The target is a CENP-V/GFA domain-containing protein from Eurotiomycetes: MDTVKGSCLCSAITFSVQGAPENVMQCFCTHCAKNAGAPYQYVAKFKTEQVQVSDPQDARKTYVLNDTMSGSDKHKVFCGVCGCTLWTIPMRHGGTHYVVRTALIDNG

The starting binder is an antibody Fv: VH: EVQLQQSGPELVKPGASVKMSCKASGYTFTDHNIHWNKQSHGKSLEWIGYIDAGKGNTGYNHKFKGKATLTVDKSSSTAYMDVRTLTSEDSAVYYCGRRDIYGNSYWGQGTTLTVSS VL: DVLMTQTPLSLPVSLGDQASISCRSSQTIPQEKAKSALEWYLQKPGQSPKLLIYKLSNRASGVPDRFSGSGSGTDFTLKISRVEAEDLGVYYCFQTFGMPLTFGGGTKLEIK

Here is the predicted structure of the unmutated complex.
Amino acid sequence: MDTVKGSCLCSAITFSVQGAPENVMQCFCTHCAKNAGAPYQYVAKFKTEQVQVSDPQDARKTYVLNDTMSGSDKHKVFCGVCGCTLWTIPMRHGGTHYVVRTALIDNG
Amino acid sequence: EVQLQQSGPELVKPGASVKMSCKASGYTFTDHNIHWNKQSHGKSLEWIGYIDAGKGNTGYNHKFKGKATLTVDKSSSTAYMDVRTLTSEDSAVYYCGRRDIYGNSYWGQGTTLTVSS
Amino acid sequence: DVLMTQTPLSLPVSLGDQASISCRSSQTIPQEKAKSALEWYLQKPGQSPKLLIYKLSNRASGVPDRFSGSGSGTDFTLKISRVEAEDLGVYYCFQTFGMPLTFGGGTKLEIK
Repeated sequence: MDTVKGSCLCSAITFSVQGAPENVMQCFCTHCAKNAGAPYQYVAKFKTEQVQVSDPQDARKTYVLNDTMSGSDKHKVFCGVCGCTLWTIPMRHGGTHYVVRTALIDNG
Repeated sequence: EVQLQQSGPELVKPGASVKMSCKASGYTFTDHNIHWNKQSHGKSLEWIGYIDAGKGNTGYNHKFKGKATLTVDKSSSTAYMDVRTLTSEDSAVYYCGRRDIYGNSYWGQGTTLTVSS
Repeated sequence: DVLMTQTPLSLPVSLGDQASISCRSSQTIPQEKAKSALEWYLQKPGQSPKLLIYKLSNRASGVPDRFSGSGSGTDFTLKISRVEAEDLGVYYCFQTFGMPLTFGGGTKLEIK
């Protein structure tokens, strides 16, 4: 099976995803709108083990979002070099999923 | 304060394996990479590879692929390097480190490995 | 592999001298990548290496302003405007532009 690949804007952080997402959606919440500078984001939900991350320069940064409807934190992961948001990790179940911005996936 | 505490010196015979450790404290271990470097006596540093402490994926210098294996134990915030099929050329000081693109740099004190028959 | 060649291998100085250490890459490093991919380290005897310069020219925390880094293309330089006794040791350049990550061979700064 082919893996799909993606990166942040500057390619300091690259990733690959194996298999189908659990869910794909347009998310209109305030967090997604502000992250995109647009009314919504297209996101795909993957299990942690589906996503491989390459960040040899350790460019990733985390911003904790704690004003969520679930009451659980979400971890916004972004590239500190280019500012590109990669995914959020909902912490309701201890970080079992990556909610990936689909625009970052090559040909996705 | 960020600290990386490495395991003590090792004296081993050729053909054996050794597993050395690097215990991290003072930061969220699973948010960062751990790099490993080798320095033979009187020689330059060689980069061995890195491990993403959260995801467990690795990048290796091809010279060390098959020779060194990097792992982590998230629950103890400890990175490990296993060096196999030891020869005298593996005698060196081995450093673990955390570095990023933003100028943060932390090194363990080094683990001295002596391979002697 | 991106090879980093340092010159000189040994640099004898008097205290107070200006020192200049060169690092040459085997491949051209685009300027935008050099600003994120080139570092300098100092290793004093019996110690772990310590970061001096990151992103080509930025001094790491606590590093005196007598240290400066510069360069482009294949040629990179660390300068020490006024050498002090605490500056003695072996200097390494380090590139993170290409995999594997590679150090230069080292330059020993020592007293004449």

The site centres on the target's Asp55–Ala59 loop, flanked by strands bearing Val53, Arg60 and Lys61, with Thr48, Gly80, Val81 and Tyr98 nearby. Binder residues are marked HC (heavy chain) or LC (light chain), unmarked residues are the target's, and numbering runs sequentially along each chain. Each variant is compared with its parent, the best design so far. All structures and binding outcomes here are computed rather than measured.

## HC Asp100→Phe

HC Asp100, in CDR-H3, rests against Asp58. If we built the phenylalanine variant, would it outdo its parent?

Result: Probably not; it is predicted to fall far short. No reliable pose emerges, perhaps because the ring cannot fit beside the target loop.

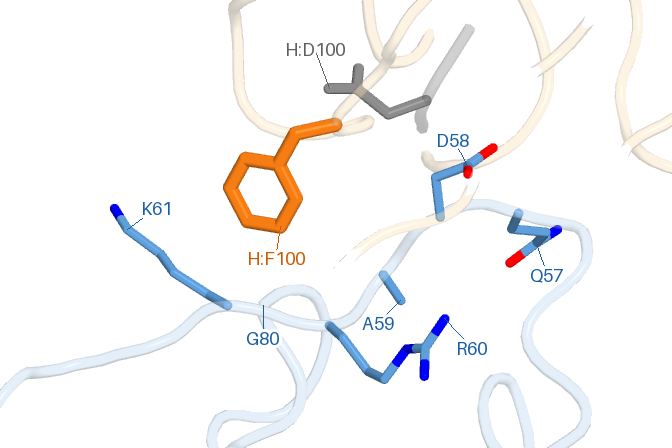
HC Asp100→Phe near Asp58 and Arg60, with the old side chain gray, the new one orange and target residues blue. In every panel, a dashed line is a polar contact in that particular model; the text goes by what most predictions agree on, which may be fewer bonds.

## HC Asn33→Tyr

In CDR-H1, HC Asn33 touches Asp58 and hydrogen-bonds to Arg60 and the Asp55 backbone. Is tyrosine likely to harm binding?

Result: Yes, severe harm is predicted. The binder's placement becomes uncertain; tyrosine presumably cannot reproduce the small amide's bonding geometry.

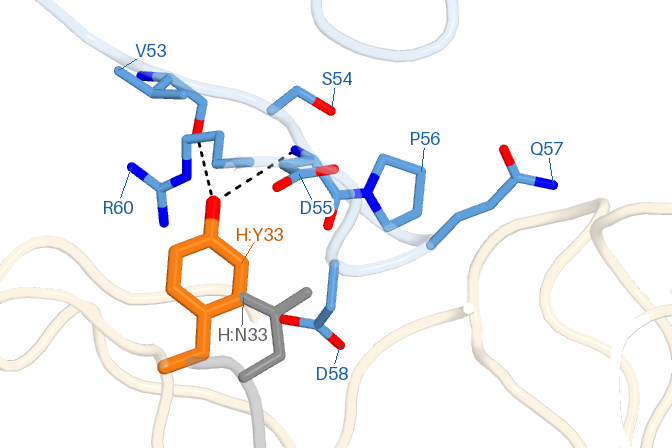
HC Asn33→Tyr beside Asp55, Asp58 and Arg60.

## HC Asp100→Tyr

Tyrosine offers a ring with a polar tip where HC Asp100 meets Asp58. Might this variant bind more poorly?

Result: Yes, far poorer binding is expected. There is no dependable pose, suggesting that a hydroxyl cannot compensate for the bulk.

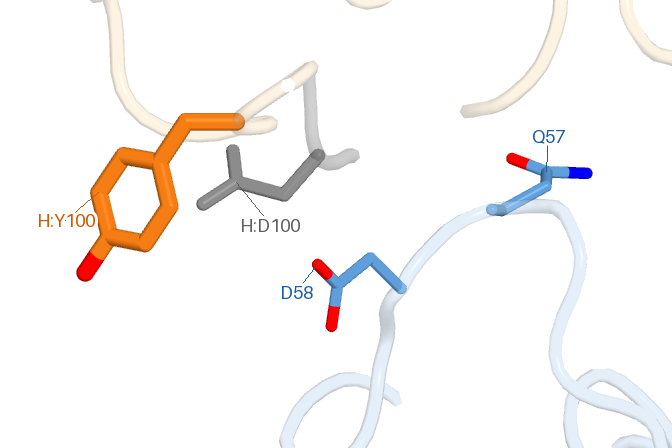
HC Asp100→Tyr, overlaid on the parent's pose, near Gln57 and Asp58.

## HC His32→Tyr

HC His32, in CDR-H1, only grazes Arg60. True or false: tyrosine would boost predicted affinity.

Result: False; predicted affinity stays about level, and the parent remains. Tyrosine makes no lasting target contact, so little seems lost or gained.

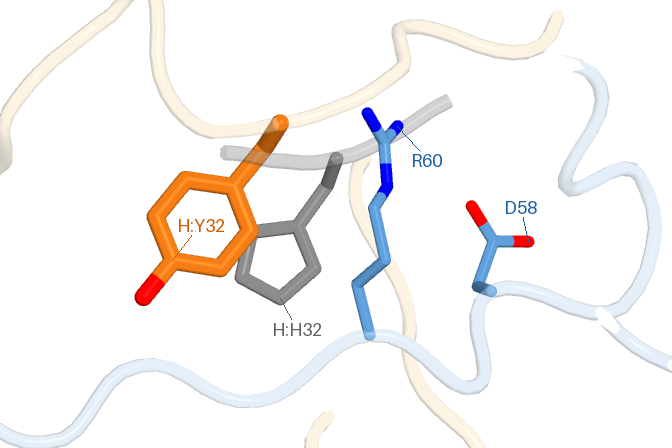
HC His32→Tyr with Asp58 and Arg60.

## HC Ile101→Trp

HC Ile101, in CDR-H3, nestles against Gln57, Ala59 and Val81. Would a tryptophan variant beat the parent?

Result: Probably not; it should bind far worse. No trustworthy pose is found, and the indole may simply be too large.

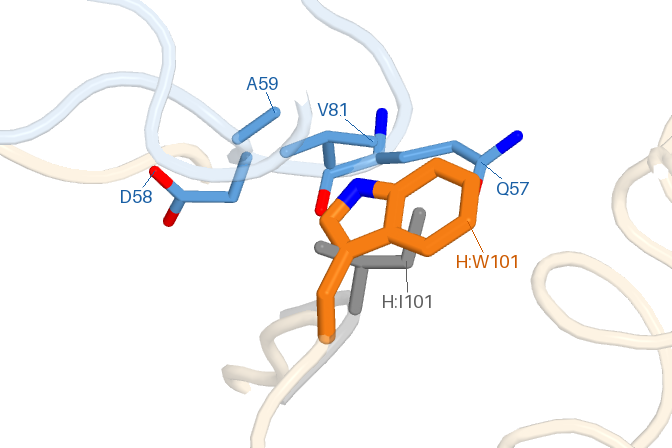
HC Ile101→Trp, overlaid on the parent's pose, near Gln57, Ala59 and Val81.

## HC Tyr50→Ser

In CDR-H2, HC Tyr50 lies against Pro56. Is serine likely to be harmful?

Result: Yes, weaker binding is predicted. Serine keeps no steady contact. Aromatic rings pack well against proline, and serine probably cannot supply that surface.

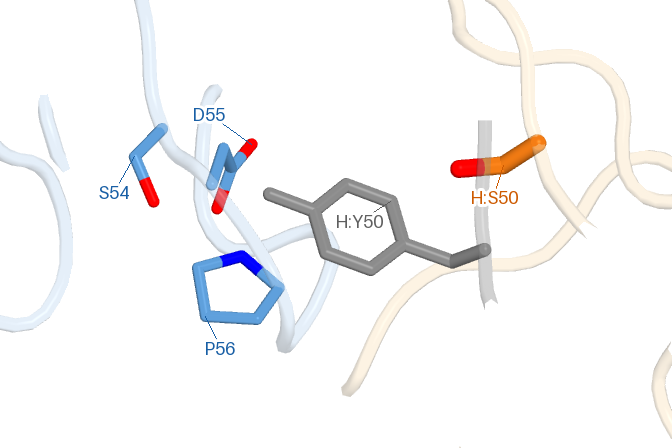
HC Tyr50→Ser beside Asp55 and Pro56.

## HC Lys55→Arg

HC Lys55, in CDR-H2, hydrogen-bonds to the Thr48 and Val51 backbones and touches Thr48, Val53 and Tyr98. Might arginine weaken binding?

Result: No; this variant should bind better, and it becomes the parent. Arginine touches Val53 and hydrogen-bonds to Tyr98, though it approaches the similarly charged Arg60. HC Arg99 gains a hydrogen bond to Gln57, while LC Thr96 loses its packing there. The new bonds may outweigh the losses and the repulsion.

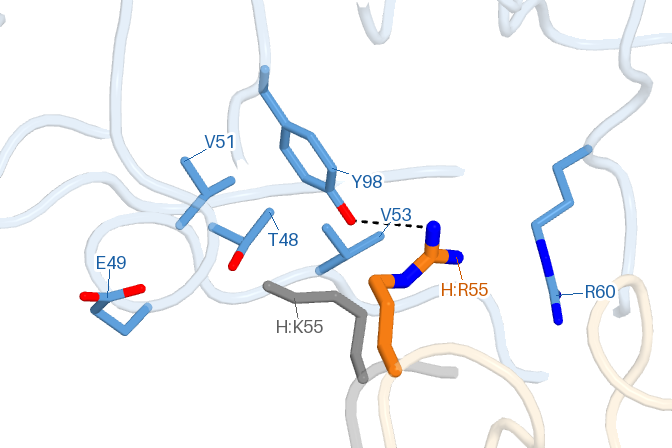
HC Lys55→Arg among Thr48, Val53, Arg60 and Tyr98.

## HC Asn33→Asp

In this parent, HC Asn33 hydrogen-bonds with Asp55, Asp58 and Arg60. True or false: aspartate would raise predicted affinity.

Result: False; predicted affinity drops sharply. No convincing pose remains. Size hardly changes, so the likely problems are a lost hydrogen-bond donor and a negative charge near two target aspartates.

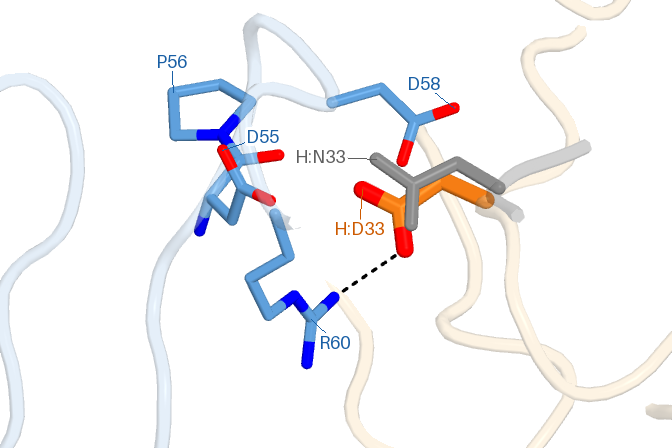
HC Asn33→Asp near Asp55, Asp58 and Arg60.

## LC Thr96→Gln

LC Thr96, in CDR-L3, hydrogen-bonds to Gln57 through both backbone and side chain. If built, would the glutamine variant surpass its parent?

Result: Probably not; it is expected to fall short. Glutamine merely rests against Gln57, and the pose shifts, rearranging heavy-chain contacts. The longer side chain may overshoot the bonding position.

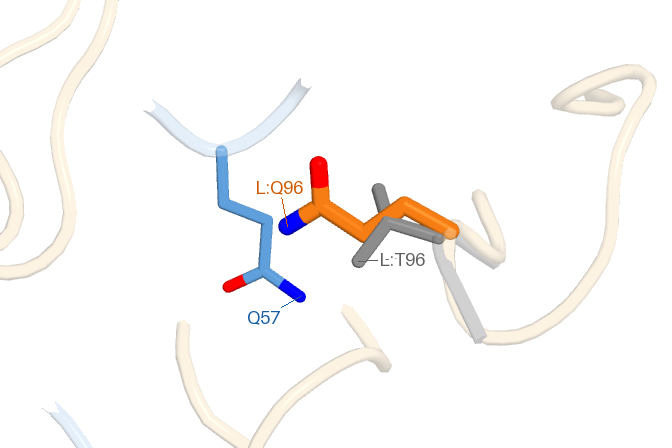
LC Thr96→Gln beside Gln57, with the parent overlaid on the new pose.

## HC Tyr50→Thr

Now branched threonine replaces the HC Tyr50 ring that meets Pro56. Is this likely to hurt binding?

Result: Yes, a large loss is predicted. Threonine holds no steady contact, and the binder shifts, bringing HC Thr28 and HC Asp31 to His75. The ring may help set the binder's orientation, though the contacts do not explain why threonine costs more than serine.

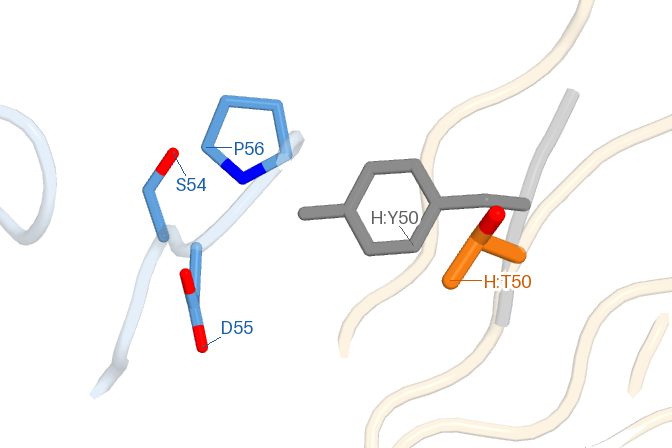
HC Tyr50→Thr near Ser54, Asp55 and Pro56.

## HC Tyr102→Asp

HC Tyr102, in CDR-H3, touches Ala59, Lys61, Gly80 and Val81, hydrogen-bonding to the backbones of all but Lys61. Might aspartate give poorer binding?

Result: No; predicted binding is similar, and the parent stays. Aspartate forms a salt bridge with Lys61, and in a shifted pose HC Asn33 and HC His35 gain hydrogen bonds to Asp58. These gains plausibly balance the lost contacts.

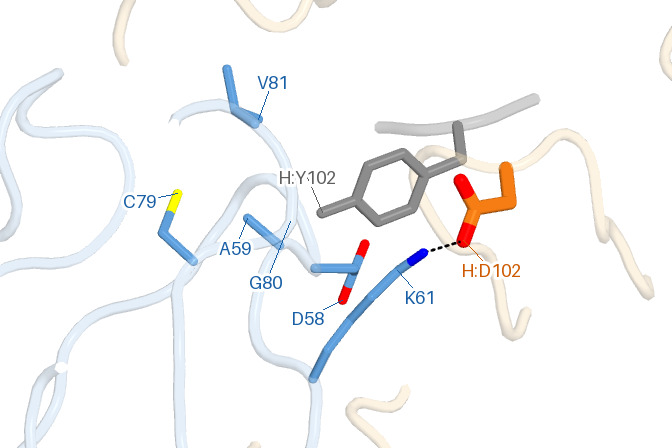
HC Tyr102→Asp with Ala59, Lys61, Gly80 and Val81.

## HC Tyr50→Leu

Leucine puts a nonaromatic hydrophobic group where HC Tyr50 meets Pro56. True or false: this replacement would increase predicted affinity.

Result: False; predicted affinity goes down. Leucine still touches Pro56, but HC Asn33 loses packing against Asp58, as does HC Tyr102 against Val81. Hydrophobic contact alone seems a poor substitute for the ring.

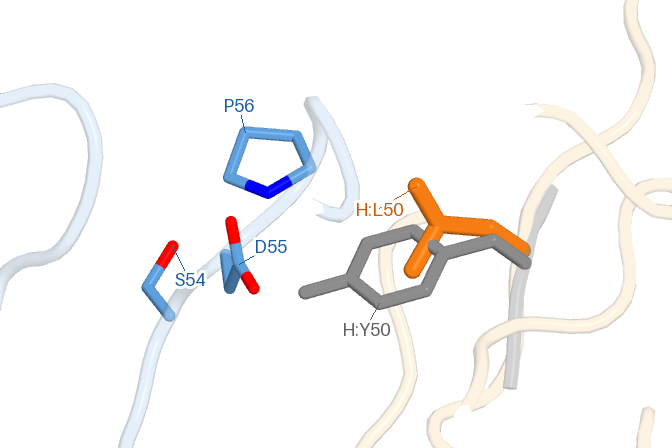
HC Tyr50→Leu beside Asp55 and Pro56.

## HC Asp100→Tyr, with HC Arg55

HC Asp100 still leans on Asp58 in the parent carrying HC Arg55. Would a tyrosine variant built on this background beat it?

Result: Probably not; far weaker binding is predicted. The pose is again unresolved, consistent with too little room for a ring in either parent.

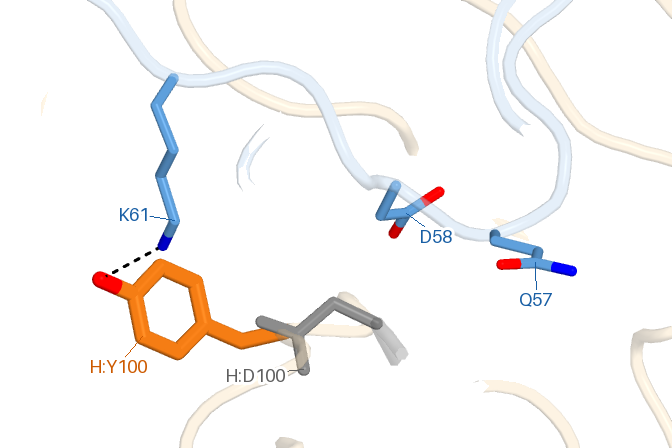
HC Asp100→Tyr near Gln57, Asp58 and Lys61.

## HC Arg99→Ser

HC Arg99, in CDR-H3, hydrogen-bonds to Gln57. Is serine likely to impair binding?

Result: Yes, binding is expected to weaken. Serine only brushes Gln57 and Asp58, probably lacking the reach to bond. LC Ser36 gains a backbone hydrogen bond to Gln57, while LC Thr96 loses one.

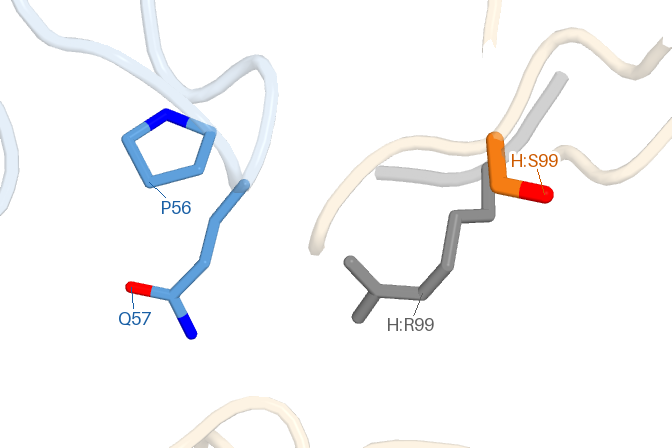
HC Arg99→Ser with Pro56 and Gln57.

## HC Ile101→Leu

HC Ile101 touches Gln57, Ala59 and Val81, and its backbone bonds to that of Gln57. Might its isomer leucine bind less well?

Result: Yes, poorer binding is expected. Leucine touches Gln57 and Ala59 but loses Val81 and the backbone bond, and HC Arg99 also loses its bond to Gln57. Shape apparently matters here as well as size.

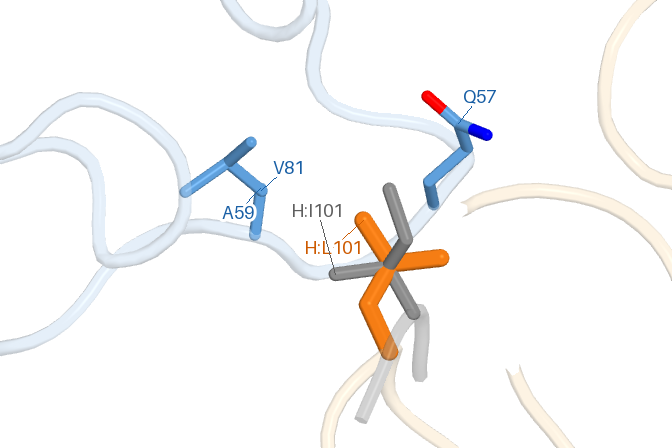
HC Ile101→Leu among Gln57, Ala59 and Val81.

## LC Ser36→Thr

LC Ser36, in CDR-L1, scarcely reaches Gln57. True or false: threonine would improve predicted affinity.

Result: False; predicted affinity is about unchanged, so the parent is kept. Threonine has no steady target contact, which suggests a peripheral position, although HC Tyr50 gains packing against Asp55.

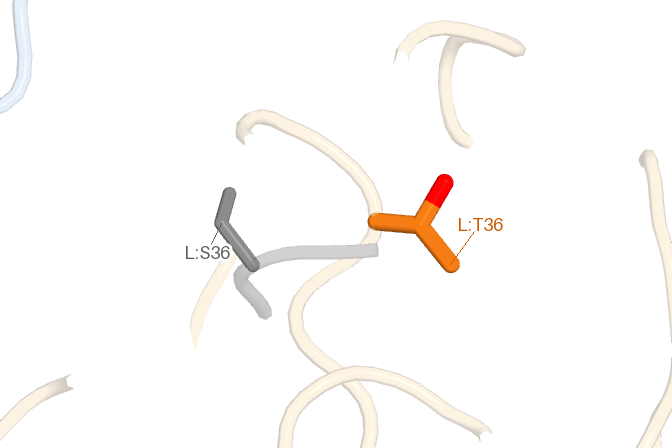
LC Ser36→Thr, with the parent overlaid on the new pose and no target residue close enough to draw.

## HC Asn57→His

HC Asn57, in CDR-H2, hydrogen-bonds to the Val53 backbone. If we built the histidine variant, would it outdo its parent?

Result: Most likely, yes; better binding is predicted, and the replacement is kept. Histidine lies against Gln52 and Val53 and hydrogen-bonds to Tyr98. HC Tyr50 gains a bond to the Asp55 backbone, while HC Arg55 leaves Val53 and no longer sits close to Arg60. Added packing and reduced repulsion may both contribute.

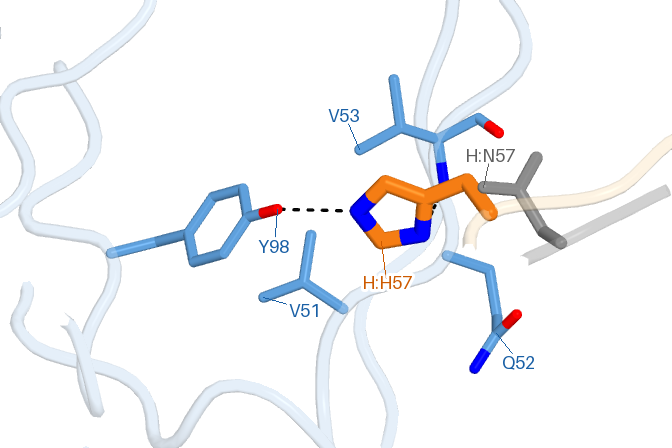
HC Asn57→His beside Gln52, Val53 and Tyr98.

## What the predictions favor

The best design, HC Lys55→Arg/HC Asn57→His, is predicted to bind far better than the start, with a confidently modelled interface: VH: EVQLQQSGPELVKPGASVKMSCKASGYTFTDHNIHWNKQSHGKSLEWIGYIDAGRGHTGYNHKFKGKATLTVDKSSSTAYMDVRTLTSEDSAVYYCGRRDIYGNSYWGQGTTLTVSS VL: DVLMTQTPLSLPVSLGDQASISCRSSQTIPQEKAKSALEWYLQKPGQSPKLLIYKLSNRASGVPDRFSGSGSGTDFTLKISRVEAEDLGVYYCFQTFGMPLTFGGGTKLEIK

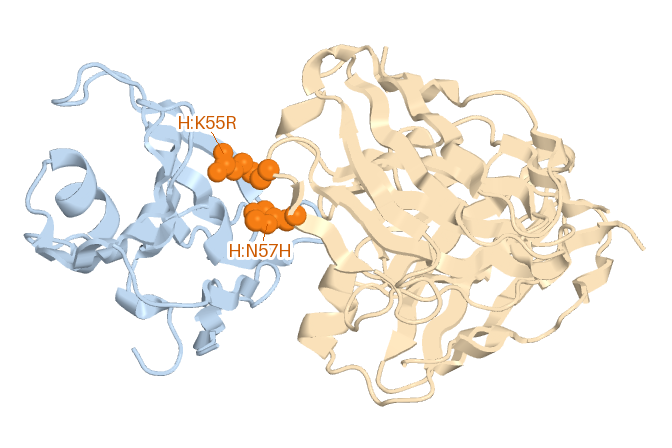
The final complex, with the target pale blue, the binder pale orange and the HC Lys55→Arg/HC Asn57→His side chains as orange spheres.

The predictions favor a close fit around the Asp55–Ala59 loop. That means a neutral amide at HC Asn33, an aromatic ring at HC Tyr50 against Pro56, a long hydrogen-bond donor at HC Arg99, a compact residue at HC Asp100, beta-branched packing at HC Ile101 and a short hydroxyl side chain at LC Thr96 for Gln57. HC Asp52, never varied, supplies a salt bridge to Arg60.

The predicted gains lie in CDR-H2, where side chains combine packing with hydrogen bonding. HC Arg55 and HC His57 both bond to Tyr98, and the arginine also reaches Thr48, Ile89 and the Gly95 backbone. HC His32, HC Tyr102 and LC Ser36 each tolerate the one replacement tried, without benefit. The predictions argue against rings at HC positions 33, 100 and 101, negative charge at HC position 33, and giving up the ring of HC Tyr50.